Shaping a nanobody against an LSM domain protein

The starting design is a 126-residue nanobody that sits against the strands of an LSM domain protein from Eubacteriales and reaches into a neighboring acidic loop. All structures and binding outcomes here are computed, not measured.

Target sequence: MVNIWDFANSSIVKLRTIEGNEYKGKVVCVDDAEEDEEVTEDSITIDVKGKYIGFNQSEIEIIEEVK

Starting nanobody, numbered sequentially rather than by an antibody scheme: QVQLQESGGGLVAAGGSLRLSCAASGNDFKLPVMGWYRQAPGKERELVASISRLGVTNYADSVKGRFTISRDNAKNTVYLAMASLKPEDTAVYYCAAIRPHSRIFPPSDEAAYNYWGQGTQVTVSS

A model of the two together, with the target as the first chain:
């Protein structure tokens, strides 16, 4: 399982979900599950063409920084 | 429960400056996105500026170059420095924030924001 916290200081990433969907965008934030009692896992949010899209750690198959 | 408290509004002459502050309380976490909306009389509420915990900003075209958003993550506080104010900037300014782990939204979509302040009046005299 990839560690989304490795990308908290990255500018642009490519992300593929376990369902095969691919996204590319600027990292907006990474959220700790312990900050919200109603969630069970960390998540990363990226800016994909003006939409902020959040992904739970378990939804991510591949994430990598893009130069 | 998260509470947002605005300050710094008031009456100012055209060409003047104001600095708004918004402090978040009632939570142990840093908010992923904080921002400012405004609503002029008879108008829909609109995004002025937003800033993420990592410093990613968005500005409405009407305020670019005149307004600067910033935040202090240690204090869970967001600021809006407003310069070169115009009568068209007259509005109630609302602090707003998005909860952690939000799924899909543009930062200009007011429905994405879970927490709202009561608003502070900014009046720019012509």
């Amino acid at each position: 399982m990839v560690n989304i916290w490795d990308f908290a200081n990255s500018s642009i990433v490519k992300l593929r979900t376990i369902e095969g969907n691919e996204y590319k965008g600027k990292v907006v934030c990474v959220d700790d599950a312990e900050e919200d009692e109603e969630v069970t896992e960390d998540s990363i949010t990226i800016d994909v063409k003006g939409k902020y899209i959040g992904f739970n750690q378990s939804e991510i198959e591949i994430i990598e920084e893009v130069k | 429960q998260v509470q947002l408290q605005e300050s710094g509004g008031g009456l100012v002459a055209a060409g003047g400056s104001l600095r708004l502050s918004c402090a978040a309380s009632g939570n142990d976490f840093k908010l992923p996105v904080m921002g400012w909306y405004r609503q002029a009389p008879g108008k829909e509420r609109e995004l002025v500026a937003s800033i993420s915990r990592l410093g990613v900003t968005n500005y409405a075209d009407s305020v670019k170059g005149r307004f600067t958003i910033s935040r202090d993550n240690a204090k869970n506080t967001v600021y809006l420095a407003m310069a070169s104010l115009k009568p068209e900037d007259t509005a109630v300014y609302y602090c707003a924030a998005i909860r952690p782990h939000s799924r899909i939204f543009p930062p200009s979509d007011e429905a994405a924001y879970n927490y709202w302040g009561q608003g502070t009046q900014v009046t720019v005299s012509s």

The binder's CDR2 loop lies along target residues K26 to D31. Its CDR3 pairs backbone to backbone with target Y52 and G54, while CDR1 touches target C29, E35 and Y52. Each variant is built from, and compared with, the best design so far. Replacements are always in the binder, and target residues are marked as such.

Does replacing P with A at position 32, along with F to Y at 105, help or hurt binding? Prediction: it hurts. P32 in CDR1 rests on target C29, and F105 in CDR3 lies against target Y52 and pairs with its backbone. The variant has no reliable modelled placement, so neither replacement can be singled out.

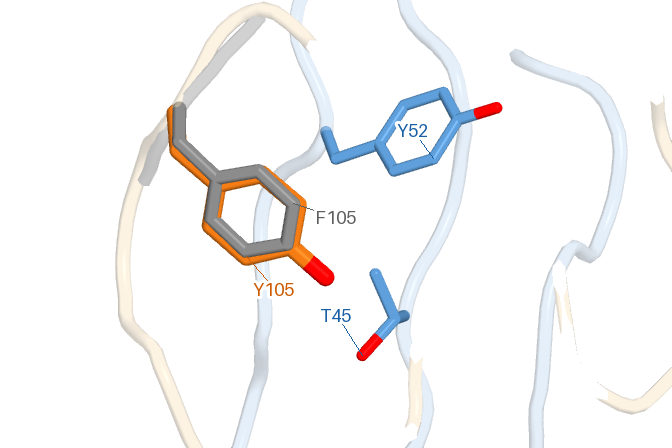
F to Y at 105 near target T45 and Y52, with the old side chain gray, the new one orange and target residues blue. Only one of the repeated predictions is pictured each time, with dashes for its possible hydrogen bonds; the text goes by what most predictions agree on, which may be fewer bonds.

Is binding lost with H to L at position 101? Prediction: yes, it declines sharply. H101 in CDR3 fits against target D31, V39 and D42 and hydrogen bonds to target S43 and the backbone of target D32. Leucine's side chain cannot make such bonds, which probably explains why the variant finds no dependable pose.

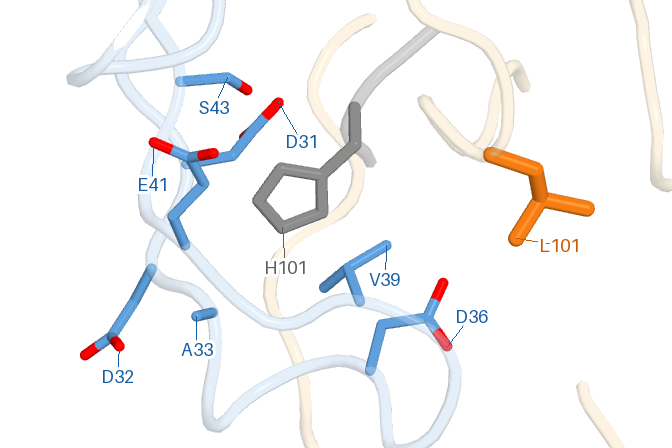
H to L at 101, laid onto the earlier design's pose, near target D31, D32, V39 and S43.

Is S to M at position 52, with V to M at 56, a gain, a loss or neutral? Prediction: a large loss. In CDR2, S52 touches target V28 and hydrogen bonds to its backbone, while V56 leans on target K26. The variant's position is uncertain, but two long methionines may crowd a loop lying so close to the strand.

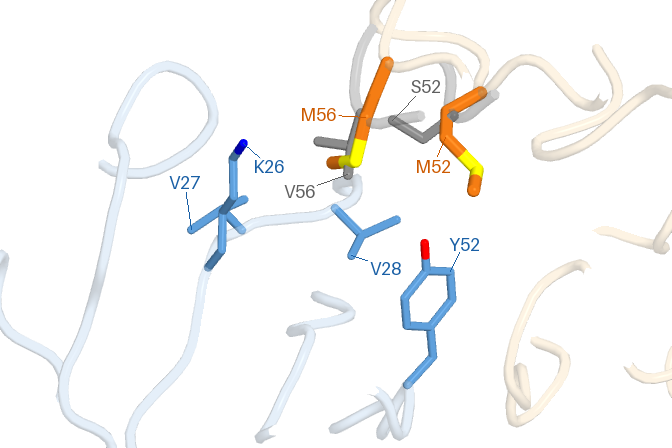
S to M at 52 and V to M at 56 near target K26, V28 and Y52.

Do P to A at position 32, R to Q at 53 and E to P at 110 make a better binder? Prediction: yes, they do. Q53 trades arginine's salt bridge with target D31 for a hydrogen bond, keeps the bond to the backbone of target V30 and settles against target C29. A32 only grazes the target, and position 110 makes no lasting contact before or after.

Nearby, L54 gains a backbone pairing with target V28, and V56 now touches that residue too. A snugger CDR2 may be the benefit, though the credit cannot be divided. All three replacements carry forward.

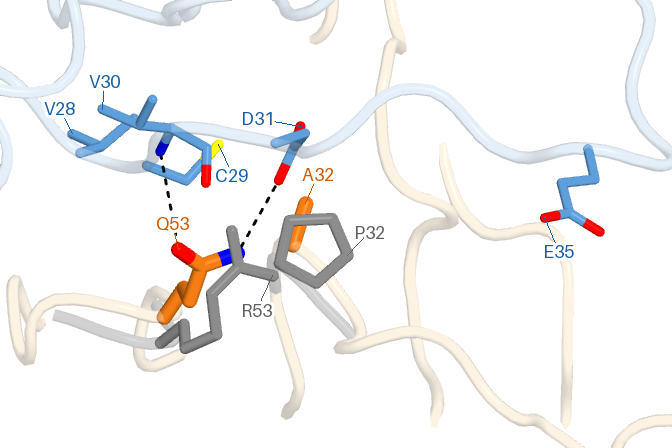
R to Q at 53 and P to A at 32 near target C29, V30 and D31.

Do S to G at position 52, L to K at 54 and P to L at 100 help or hurt? Prediction: they hurt badly. S52 bonds to target V28, L54 covers target A8, V27, V28 and C29, and P100 rests on target D31. No convincing pose emerges. Putting a charge on that largely nonpolar patch is a plausible cause, but the other replacements could also loosen their loops.

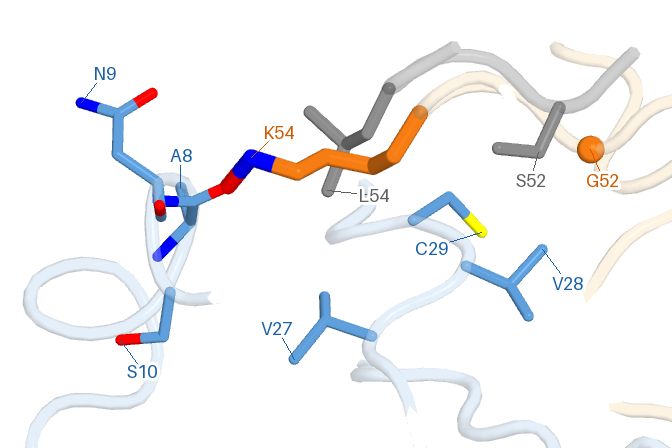
L to K at 54 and S to G at 52 near target A8, V27, V28 and C29.

Is binding lost with P to R at position 106? Prediction: no, it improves. P106 in CDR3 just brushes target G50, whereas R106 lies against target K51. That brings two positive charges together, so the contacts do not readily explain the gain. R106 is kept.

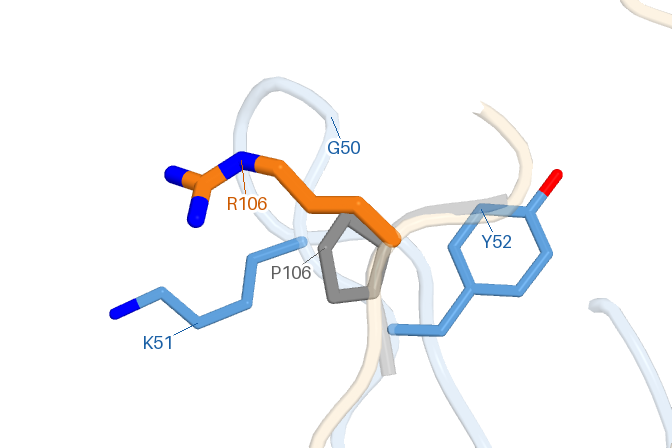
P to R at 106 near target G50, K51 and Y52.

Is S to A at position 52, with S to V at 102, a gain, a loss or neutral? Prediction: a gain. A52 gives up serine's hydrogen bond but stays against target V28, and Q53 gains a backbone pairing with that residue. Position 102 in CDR3 hardly meets the target either way. H101 loses its backbone bond to target D31 and its contact with target D42, and F105 leaves target T45. Better strand pairing may outweigh those losses, and both replacements carry forward.

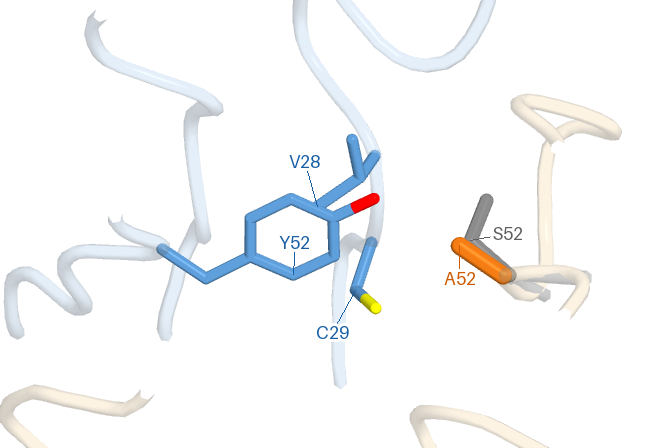
S to A at 52 near target V28, C29 and Y52.

Do V to A at position 33, A to R at 52 and V to P at 102 make a better binder? Prediction: no, a much worse one. V33 in CDR1 supports target Y52, A52 sits against target V28, and V102 skims target G54. The variant cannot be placed reliably. Arginine may be too large for position 52, though lost packing at 33 or a kink at 102 could also contribute.

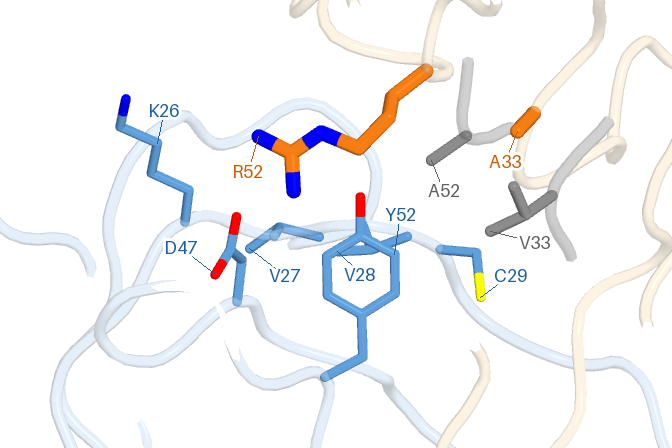
A to R at 52 and V to A at 33 near target V28, C29 and Y52.

Do P to V at position 100, I to V at 104 and F to W at 105 help or hurt? Prediction: they hurt greatly. V104 keeps isoleucine's contact with target K51 and adds target I53, and W105 holds target Y52 as before. V100, however, leaves target D31 and only grazes target E38.

H101 loses its bonds to target D32 and S43, and Q53 its pairing with target V28. New salt bridges, from binder K30 to target E35 and binder R99 to target D36, apparently cannot compensate.

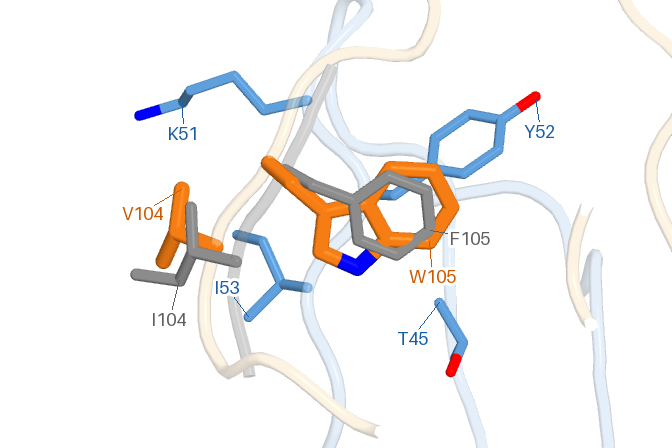
F to W at 105 and I to V at 104 near target K51, Y52 and I53.

Is binding lost with R to Y at position 103? Prediction: yes, it declines. R103 in CDR3 pairs with the backbone of target G54 and forms a salt bridge with target E59. Uncharged Y103 does neither, and H101 slips from target D31, D32 and V39. Binder V102 and I104 gain some packing, but the arginine appears to matter more, perhaps by anchoring the loop.

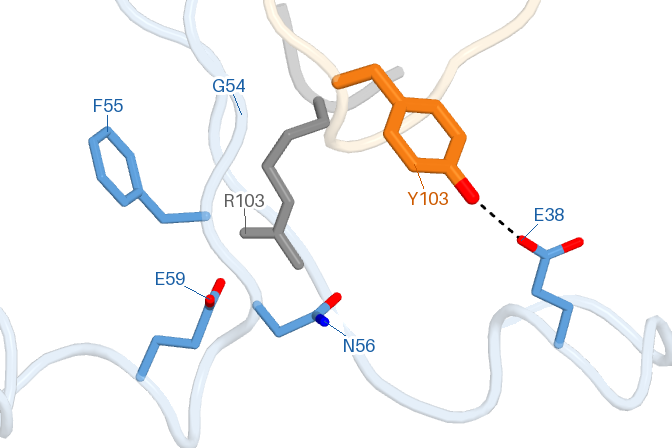
R to Y at 103 near target G54, N56 and E59.

Taken together, are F to Y at position 29, R to L at 103 and R to V at 106 a gain, a loss or neutral? Prediction: a loss. Position 29 in CDR1 shifts from target E34 to E35, and V106 still touches target K51, now without like charges meeting. L103 keeps the backbone pairing with target G54 but loses arginine's extra bond there and the salt bridge to target E59. That is the likeliest cost, though it is not isolated.

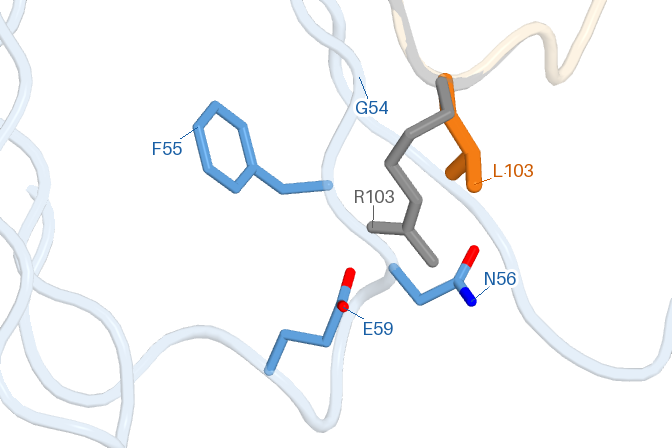
R to L at 103 near target G54, N56 and E59.

Does L to A at position 54 make a better binder? Prediction: no, a worse one. Alanine retains the pairing with target V28 but cannot reach target A8, V27 or C29. Binder Q53 and V56 also lose their hold on target V28, suggesting that leucine's nonpolar bulk seats the whole of CDR2.

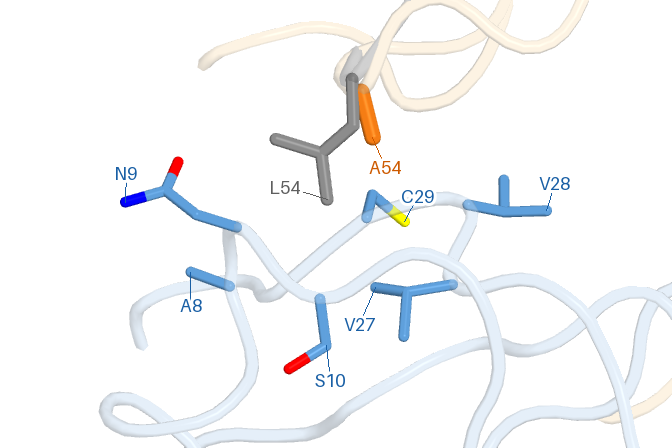
L to A at 54 near target A8, V27, V28 and C29.

Does S to D at position 108 help or hurt? Prediction: neither. This CDR3 position has no persistent target contact with either side chain. R106 comes away from target K51 at no evident cost, hinting that this contact matters little. S108 stays.

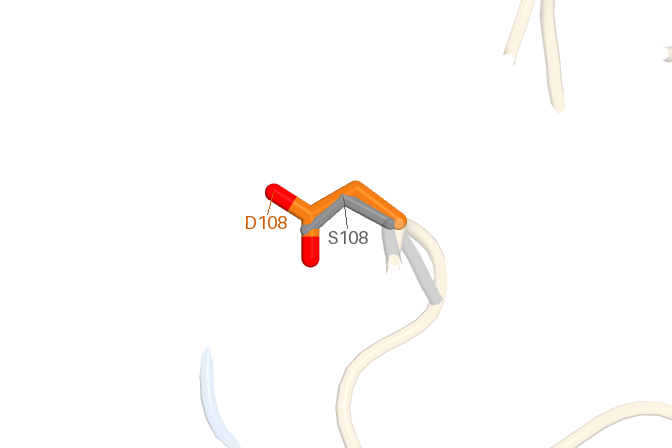
S to D at 108, with no target residue close enough to draw.

Is binding lost with F to Y at position 105 plus S to D at 108? Prediction: no, it is preserved. Y105 keeps phenylalanine's packing and backbone pairing with target Y52, D108 stays clear of the target, and R106 again leaves target K51. Since D108 alone is neutral, the added hydroxyl seems tolerated here, leaving the first variant's decline unexplained. Neither replacement is kept.

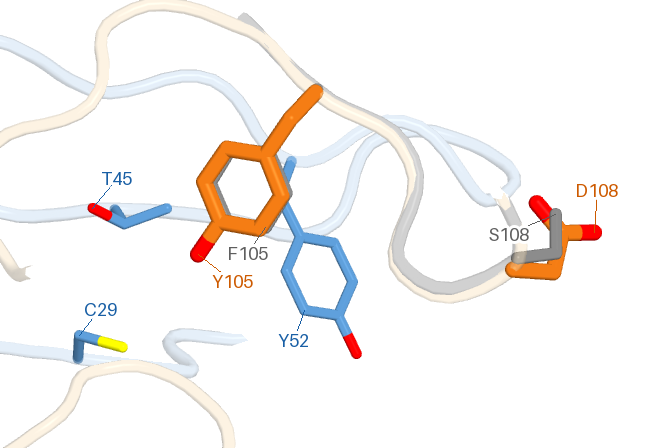
F to Y at 105 and S to D at 108, with target C29, T45 and Y52.

Is P to Y at position 100, with R to T at 103, a gain, a loss or neutral? Prediction: a large loss. Y100 leaves target D31 to hydrogen bond with target E38, while T103 keeps the backbone pairing with target G54 but loses the bridge to target E59. Binder R99 gains salt bridges to target D36 and E38, yet H101 loses target D32 and V39. Again, new charge pairs seem a poor exchange for a well-seated histidine.

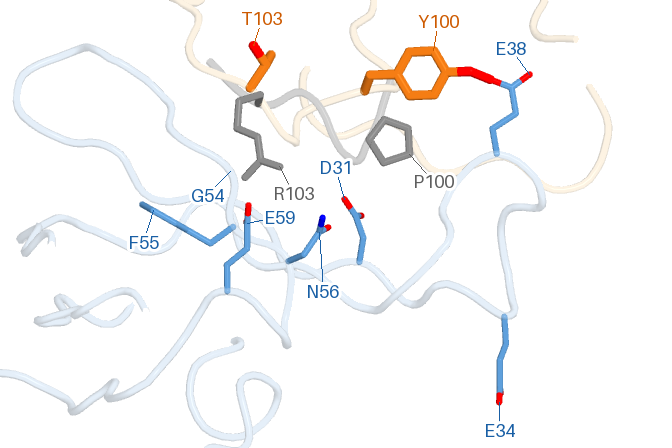
R to T at 103 and P to Y at 100 near target D31, E38, G54 and E59.

Does I to H at position 104 make a better binder? Prediction: no, a worse one. Both side chains lie against target K51, so the contacts do not explain the decline. Isoleucine may simply suit the nonpolar stem of lysine better.

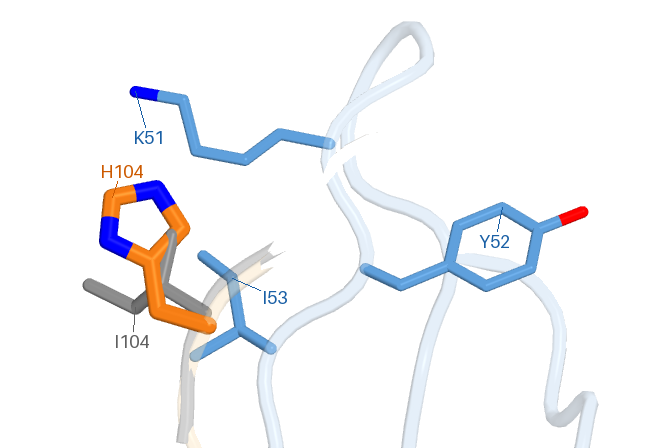
I to H at 104 near target K51, Y52 and I53.

The best design overall comes from the seventh variant and carries A32, A52, Q53, V102, R106 and P110. It is predicted to bind far better than the start, with a confidently modelled interface.

Final sequence: QVQLQESGGGLVAAGGSLRLSCAASGNDFKLAVMGWYRQAPGKERELVASIAQLGVTNYADSVKGRFTISRDNAKNTVYLAMASLKPEDTAVYYCAAIRPHVRIFRPSDPAAYNYWGQGTQVTVSS

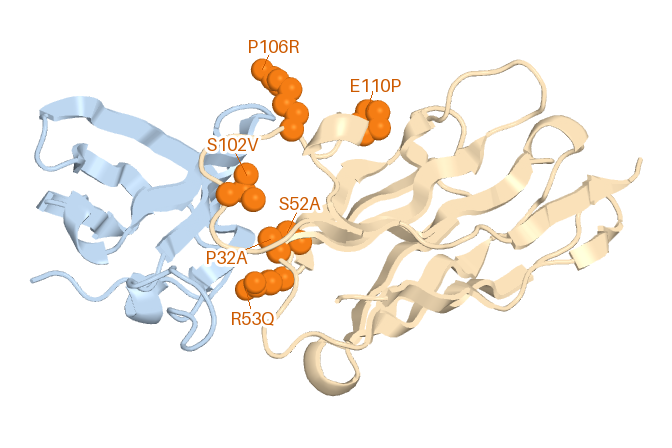
The final complex, with the target pale blue, the binder pale orange and side chains that differ from the start as orange spheres.

The predictions favor a binder that pairs its backbone with target V28, Y52 and G54. In CDR2, they favor leucine at 54 over the nonpolar patch and, on evidence from combined replacements, alanine at 52 and glutamine at 53. In CDR3, they favor histidine at 101 for target D32 and S43, arginine at 103 for target E59, isoleucine at 104, and phenylalanine or tyrosine at 105 against target Y52. Arginine at 106 also helps in the models, for unclear reasons.

They argue against shrinking L54 or giving up the polar contacts of H101 and R103. Long side chains at 52 and replacements of P100 also look risky, though neither is tested alone. Extra salt bridges to the target's acidic loop do not rescue predicted binding when these central contacts slip.